Scientist: The target is an ASCH domain-containing protein from the Terrabacteria group.

Target sequence: MFALNFYNELYGDALRKGRKSATIRLGDKSGKYQSGQLVWVTLGQRFGRRYKLFTAILDMVEVKPIRDLTPRDIQRENPEFRTKEEVITLLSRVYDRPISEDSLITIIYFSPVDEYGLDGI

Starting nanobody, numbered sequentially: QVQLVESGGGLVQAGGSLRLSCVVSGSIEDPNREGWYRQAPGKQRELVAAITSDNDTAYVDSVKGRFTISKDNAKKTVYLQMNSLKPEDTADYFCNLVEFYGGRRSVWGQGTQVTVSS

Backbone model:
């Protein structure tokens, strides 16, 4: 089963409670991620201990420039974010390259299919 | 409040077919996914099929090729077409809706029983 990997341990609560229900990846990732896929959502270290939080379905996968991000896209990526500039800053740091509103990204929406995760409001 | 009402269950011979319906009523603000789950006696409730907001579908392996989930947004109804039914498909079937936004909500129906006799 494919995994949707997360590396920031501070995401754990937001992921479990559904406050973080989207992830933004640089570039066109529609060849790897498709709506309807069942994935494990995992959290932990890139080269260390990782654990499964829940099984999820990819609800929507959309490729678009950053300028087309909606306020909901931004909030679902990170509930602390409000602006496209915060997304640009994050992606610039993560990918160590210049990012602009014209940069192409893939936003991936996901939700748990485990009974456990469905009741985690 | 959102309510889900399942129908279409019943007794059927192995190899037969049933179509389950789930009528969604009430105010639905931001649904991200509907699905069908089932629970056999003494077992945990398990996913059977799900349909996303983009109308893409997922199935557990045991039902692939036999079951089809679909929805009719105008009728606010989610369907599960079950073909080539087997005795191991005997269970209580539950409709489920998950809302995307805000105060996230997972809503369940009361279930409809499917019994497959050999």
């Amino acid at each position: 089963m494919f995994a949707l990997n997360f590396y920031n341990e501070l995401y754990g609560d937001a992921l479990r409670k559904g406050r973080k229900s989207a992830t933004i990846r640089l570039g066109d990732k529609s060849g790897k991620y498709q709506s309807g896929q069942l994935v494990w959502v995992t959290l932990g270290q890139r080269f260390g201990r990782r654990y499964k939080l829940f099984t999820a379905i990819l609800d929507m996968v959309e490729v678009k420039p950053i300028r087309d991000l909606t306020p909901r896209d931004i909030q679902r990526e990170n509930p602390e974010f409000r602006t496209k500039e915060e997304v640009i800053t994050l992606l610039s740091r993560v990918y160590d390259r210049p990012i602009s509103e014209d940069s192409l990204i893939t936003i991936i929406y996901f939700s748990p299919v485990d009974e456990y995760g469905l009741d985690g409001i | 409040q959102v309510q889900l009402v399942e129908s279409g269950g019943g007794l059927v011979q192995a190899g037969g077919s049933l179509r389950l319906s789930c009528v969604v009523s009430g105010s639905i603000e931001d649904p991200n996914r509907e699905g069908w789950y089932r629970q056999a006696p003494g077992k945990q409730r398990e996913l059977v099929a799900a349909i996303t907001s983009d109308n893409d579908t997922a199935y557990v392996d045991s039902v692939k090729g036999r079951f089809t989930i679909s929805k009719d947004n105008a009728k606010k109804t989610v369907y599960l077409q079950m073909n080539s039914l087997k005795p191991e498909d005997t269970a209580d079937y539950f409709c489920n809706l998950v809302e995307f936004y805000g105060g996230r909500r997972s809503v369940w129906g009361q279930g409809t029983q499917v019994t497959v006799s050999s």

Colleague: All structures and binding effects here are computed estimates that experiments would have to confirm.

Scientist: Would R33V likely compromise the binder's hold?

Colleague: Yes, the predicted hold weakens, and no reliable pose emerges. Arg33 in CDR1 lies against target Ile57 and Val113 and hydrogen-bonds to Ser111 and the Pro112 backbone. Valine's side chain cannot make those bonds.

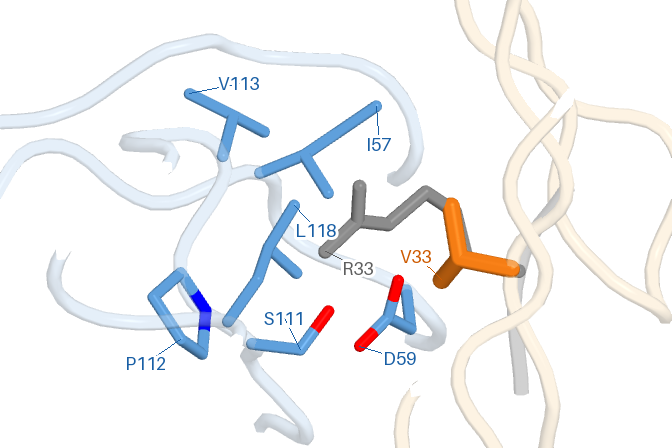
R33V overlaid on the earlier pose near target Ile57, Ser111 and Pro112, with the old side chain gray, the new orange and target residues blue. Only one of the repeated predictions is pictured each time, with dashes for its possible hydrogen bonds; the text counts only contacts that most of the models share.

Scientist: T52K: good idea or bad idea for binding?

Colleague: Bad; predicted binding drops. Thr52 in CDR2 hydrogen-bonds to target Ser35 and nestles against Ile57 and Asp59. Lysine yields no dependable pose, perhaps being too long for that space.

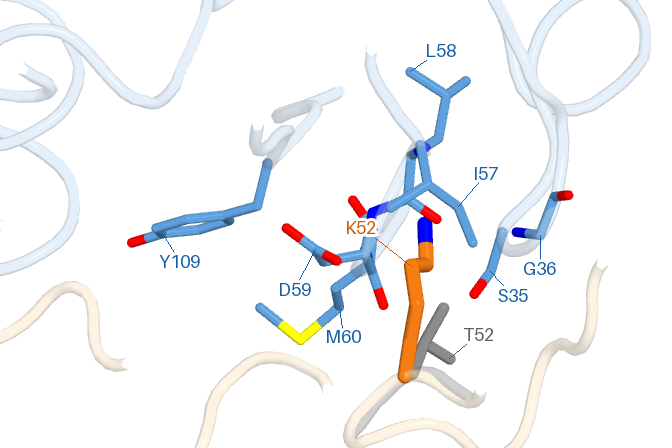
T52K overlaid on the earlier pose near target Ser35, Ile57 and Asp59.

Scientist: A50P would impair recognition. True?

Colleague: True, as modelled, and the placement becomes uncertain. Ala50 in CDR2 only grazes target Ile57, so contacts explain little. Proline may distort the binder's backbone.

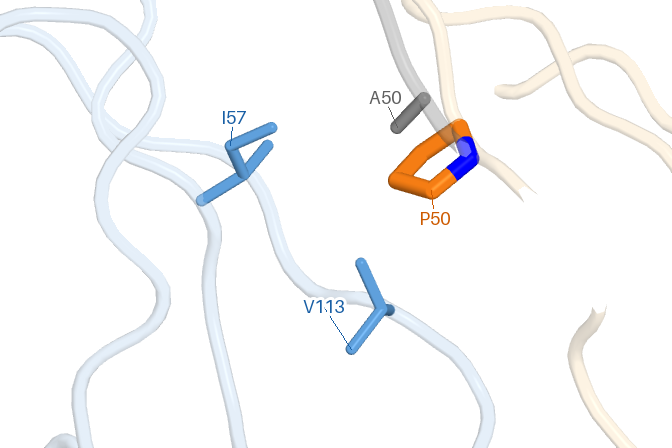
A50P near target Ile57 and Val113.

Scientist: Should F100Y go into affinity maturation?

Colleague: No; it is predicted to undermine binding. Phe100 in CDR3 rests on target Asp59, and its backbone hydrogen-bonds to Arg76. Tyrosine's extra hydroxyl may be hard to accommodate, though there is no trustworthy pose to check.

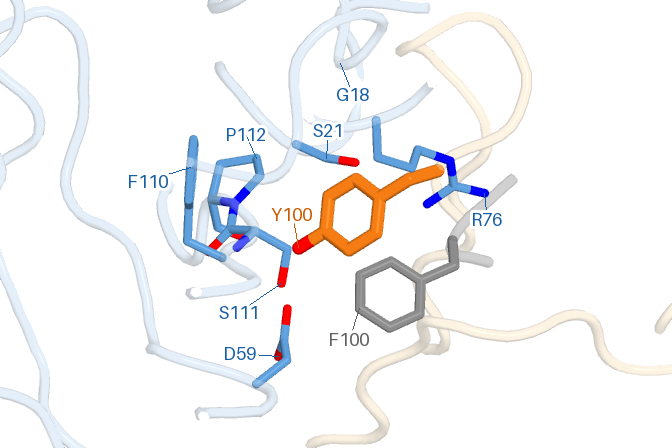
F100Y overlaid on the earlier pose near target Asp59 and Arg76.

Scientist: I'm considering ordering A58W. Is it better or worse than the working design?

Colleague: Worse, by prediction, with no settled pose. Ala58 in CDR2 sits against target Leu38. That neighbor is hydrophobic, but tryptophan is probably too bulky.

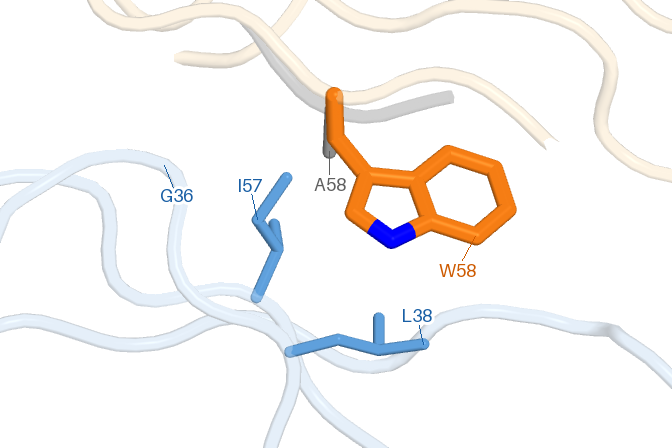
A58W near target Gly36, Leu38 and Ile57.

Scientist: Up, down or flat: binding after D30F?

Colleague: Down, as computed, and the binder finds no clear position. Asp30 in CDR1 just brushes target Arg72. Phenylalanine may forfeit a loose attraction between their opposite charges.

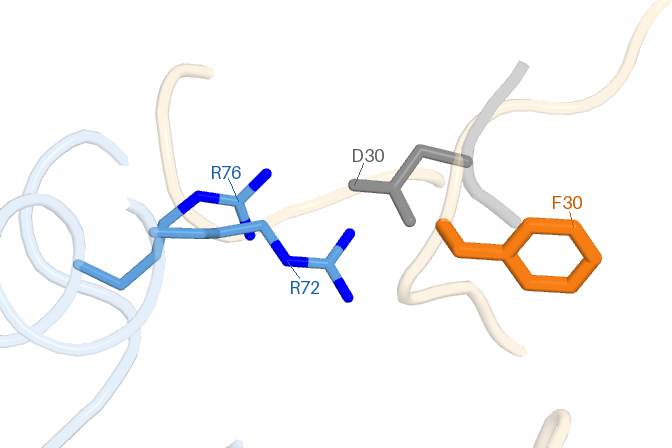
D30F overlaid on the earlier pose near target Arg72 and Arg76.

Scientist: Would T52H loosen the binder's grip?

Colleague: Yes, that is the prediction, again without a reliable pose. Histidine can hydrogen-bond, but its ring may not fit where threonine meets target Ser35, Ile57 and Asp59.

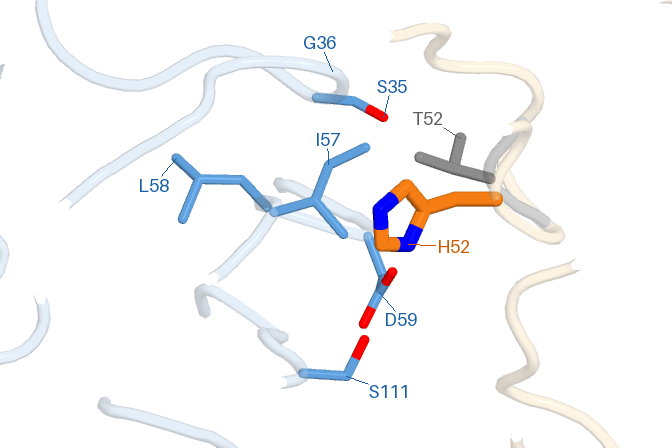
T52H overlaid on the earlier pose near target Ser35, Ile57 and Asp59.

Scientist: Is G103M a good or a bad idea?

Colleague: Bad; expected affinity falls, and the pose is uncertain. Gly103 has no lasting target contact, so the interface doesn't explain this. CDR3 may need glycine's flexibility.

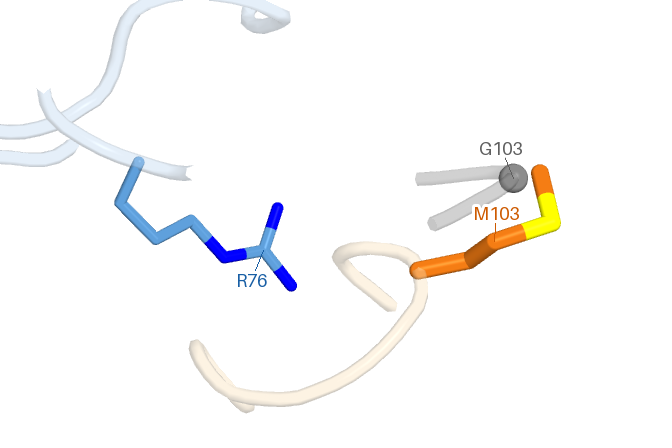
G103M near target Arg76.

Scientist: True or false: D54Q impairs recognition.

Colleague: False; predicted recognition improves greatly. Asp54 in CDR2 only skims target Ser35, Asp59 and Met60, whereas glutamine hydrogen-bonds to Ser35 and packs against it and Met60. Longer reach probably helps, as may removing a negative charge near Asp59. This mutant becomes the working design.

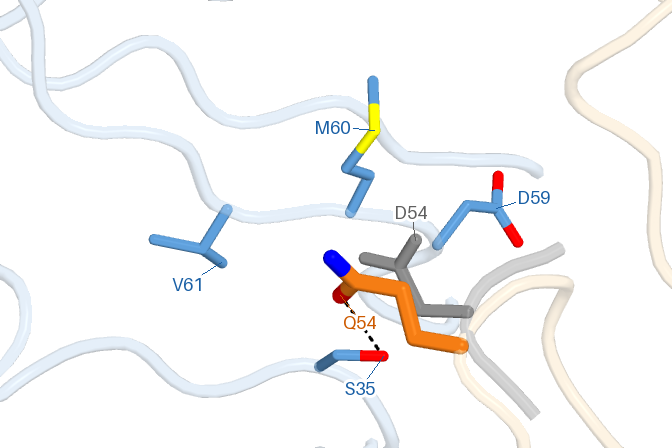
D54Q near target Ser35, Asp59 and Met60.

Scientist: Does T52S belong in the maturation round?

Colleague: No; modelled binding falls sharply. Serine keeps the hydrogen bond to target Ser35 and the Asp59 contact but loses Ile57. With lysine and histidine also faring worse, threonine's small, branched shape seems to matter.

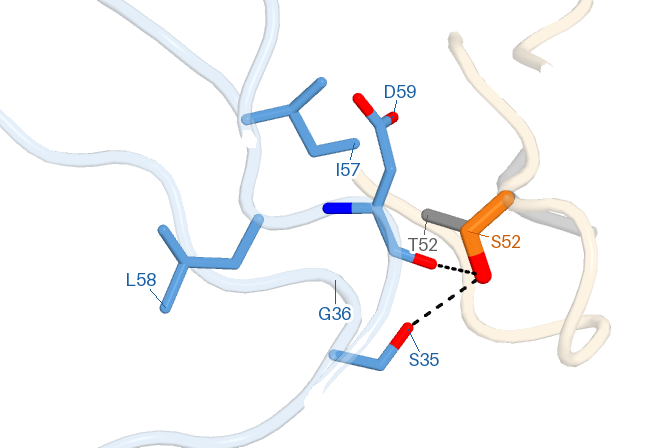
T52S near target Ser35, Ile57 and Asp59.

Scientist: If I order S53G/D56V/V98I, should I expect better or worse binding?

Colleague: Far worse, in the prediction. In CDR2, Gly53 loses serine's light touch on target Asp59, and Val56 trades aspartate's hydrogen bond to Ser35 for packing on Ile57 and Asp59. Ile98 in CDR3 meets target Val113. The binder shifts, gaining some packing but losing Thr52's bond to Ser35 and Arg33's contact with Ile57. No single mutation can be blamed.

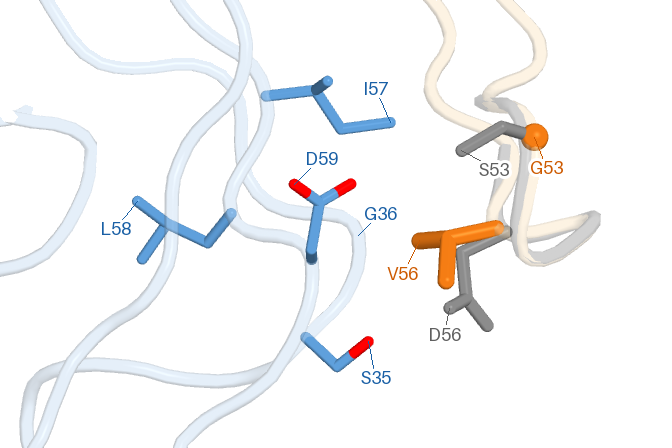
D56V and S53G near target Ser35, Ile57 and Asp59, with the old binder overlaid on the new pose.

Scientist: Which way does binding move with R33K/G103R/S106G?

Colleague: Far down, as computed, with no credible pose. Lysine keeps Arg33's charge but has fewer hydrogen-bond donors to offer target Ser111 and Pro112. In CDR3, Gly103 only grazes target Arg76, and Ser106 brushes Leu118 and Asp119. Altering them might reshape the loop, but the three effects can't be separated.

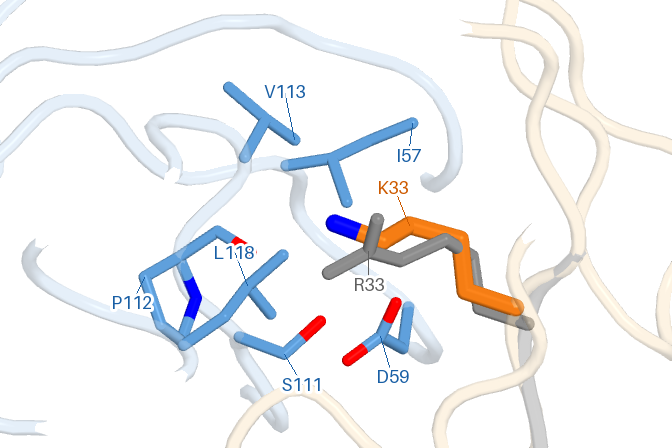
R33K overlaid on the earlier pose near target Ile57, Ser111 and Pro112.

Scientist: Is N32A likely to weaken the hold?

Colleague: Unlikely; the predicted hold tightens. Asn32 in CDR1 has no steady contact, while alanine settles against target Asp59, perhaps because it is smaller. Binder Phe100 exchanges target Ser111 for Met60. The gain comes despite Thr52 leaving Ile57 and Gln54 losing its Ser35 hydrogen bond. N32A joins the working design.

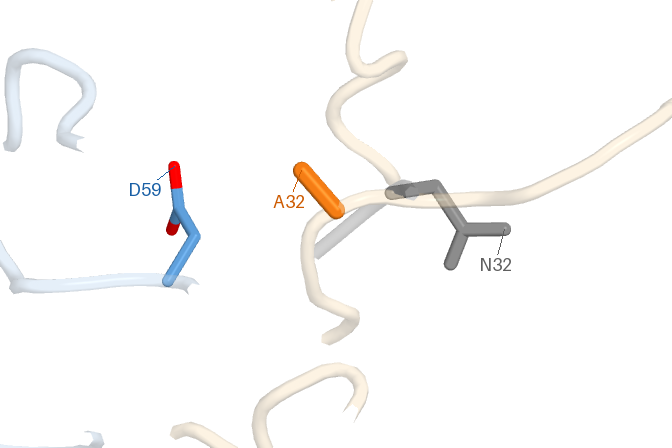
N32A near target Asp59.

Scientist: S106R: good or bad for binding?

Colleague: Neither, really; predicted binding holds about steady. Ser106 now has no lasting contact, whereas arginine hydrogen-bonds to the target's Pro112 backbone and lies against Glu115. Framework Tyr37 loses its packing on target Val113, possibly offsetting that. The working design keeps serine.

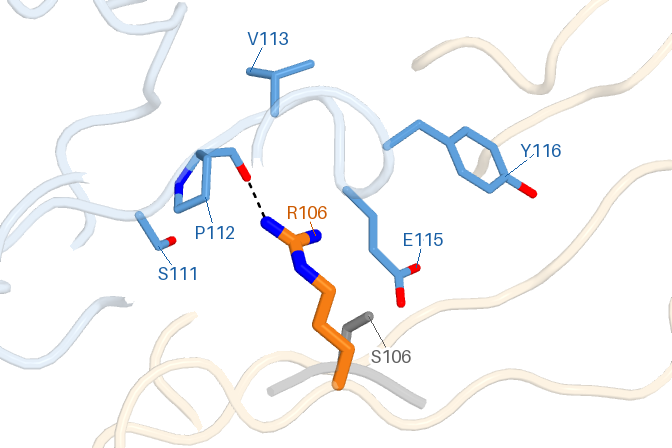
S106R near target Pro112, Val113 and Glu115.

Scientist: R33K/N96V/R104S would impair recognition. Is that so?

Colleague: Yes, severely, according to the prediction. Lys33 retains the contacts with target Ile57, Ser111 and Pro112 but lacks the salt bridge Arg33 now makes with Asp59. In CDR3, Ser104 gives up arginine's packing on target Lys17 and salt bridge with Glu115, while position 96 stays out of contact. Thr52 regains Ile57, but the lost charge pairs plausibly matter more.

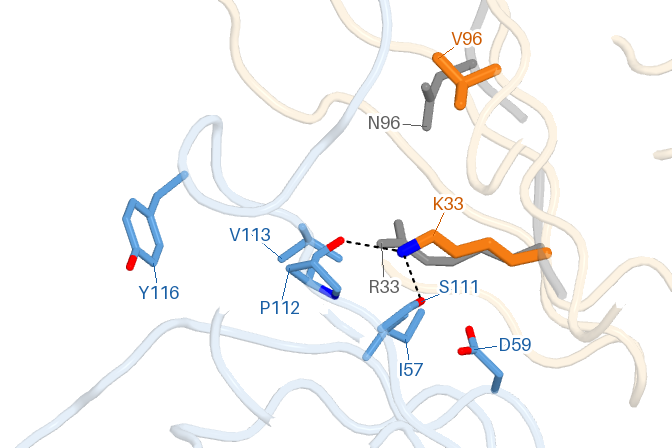
R33K and N96V, with target Ile57, Asp59, Ser111 and Pro112.

Scientist: Should D56R/A58V/R105D go into affinity maturation?

Colleague: Yes; it is predicted to boost binding. Ala58 now barely reaches target Gly36, whereas valine packs against Gly36, Leu38 and Ile57, a largely hydrophobic patch. Arg56 still rests on target Ser35, without aspartate's hydrogen bond, and position 105 in CDR3 makes no steady contact either way. Binder Arg33 adds a bond to the Ser111 backbone. Valine's fit is a plausible contributor, but the credit belongs to the set, and all three enter the working design.

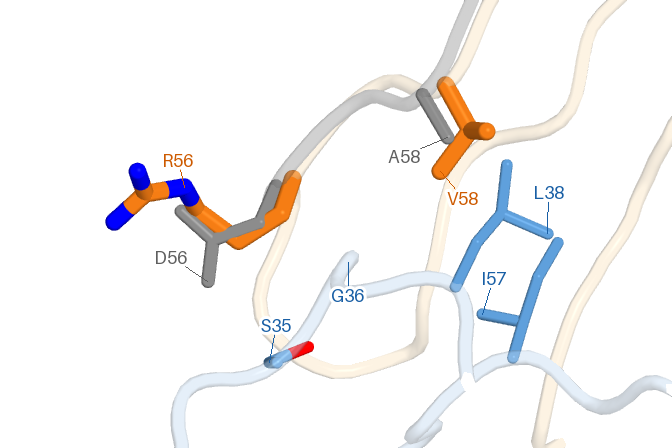
A58V and D56R near target Ser35, Gly36, Leu38 and Ile57.

Scientist: I'm weighing an order for R104D. Better or worse than the working design?

Colleague: Worse; expected binding drops. Arg104 now hydrogen-bonds to the backbone of target Arg16, packs on Lys17 and pairs with it backbone to backbone. Aspartate keeps none of this, probably lacking the reach and side-chain donors.

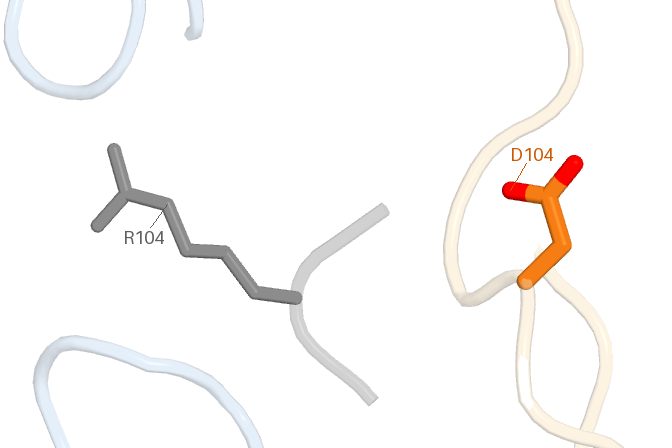
R104D, with the old binder overlaid on the new pose and no target residue close enough to draw.

Scientist: Up, down or flat after V58Y/F100V/R104D?

Colleague: Steeply down, as modelled. Tyr58 keeps target Leu38 and Ile57 but loses Gly36. Val100 gives up phenylalanine's packing on target Met60, Arg72 and Tyr109 and the backbone bond to Arg76, and Asp104 again makes no steady contact. The pose shifts: binder Tyr101 moves from Arg72 to Met60 and Tyr109, and Gln54 regains its Ser35 bond, while Ser53 loses one to the Asp59 backbone. R104D alone costs less, so the other mutations probably add to the damage.

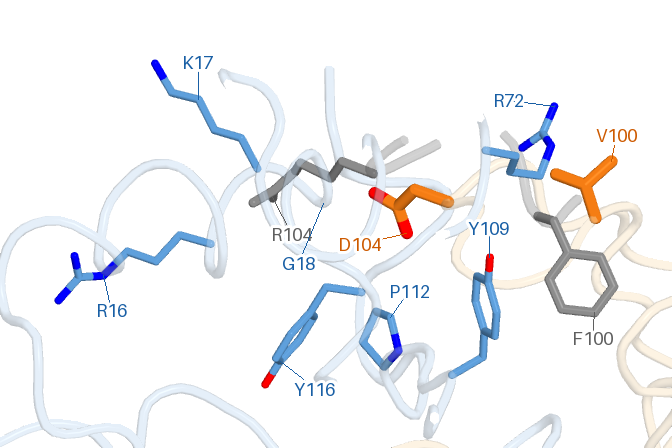
R104D and F100V, with target Arg16, Lys17, Arg72 and Tyr109.

Scientist: Which design comes out best overall?

Colleague: The one carrying N32A/D54Q/D56R/A58V/R105D. It is predicted to bind far better than the starting nanobody, with a confidently modelled interface.

Its sequence: QVQLVESGGGLVQAGGSLRLSCVVSGSIEDPAREGWYRQAPGKQRELVAAITSQNRTVYVDSVKGRFTISKDNAKKTVYLQMNSLKPEDTADYFCNLVEFYGGRDSVWGQGTQVTVSS

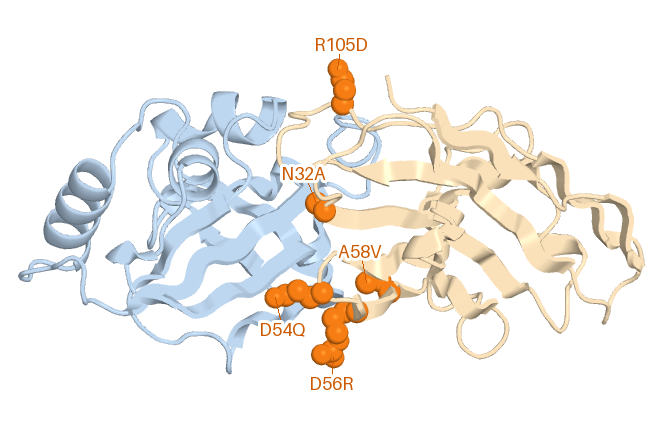
The final complex, with the target pale blue, the binder pale orange and side chains differing from the start as orange spheres.

Scientist: What does this target want from a binder?

Colleague: The predictions favor arginine at binder position 33, pairing with target Asp59 and hydrogen-bonding to Ser111 and Pro112, beside a small alanine at 32. In CDR2 they favor threonine at 52 for target Ser35, neutral glutamine at 54 to reach Met60 and the Val61 backbone, and probably a compact hydrophobic residue at 58 for Leu38 and Ile57. In CDR3 they favor phenylalanine at 100, against target Met60, Arg72 and Tyr109, and arginine at 104, reaching Arg16 and Lys17. Binder Tyr101 lies against target Arg72 and Arg76, while framework Tyr37 and Leu47 cover Val113 and Trp108 meets Glu115, though none of these four is varied here.

The predictions argue against shortening either of those arginines, enlarging or trimming Thr52, and placing large rings at 58. They also disfavor proline at 50 and replacing Asp30 or Gly103 with bulky residues, even though those positions hardly touch the target.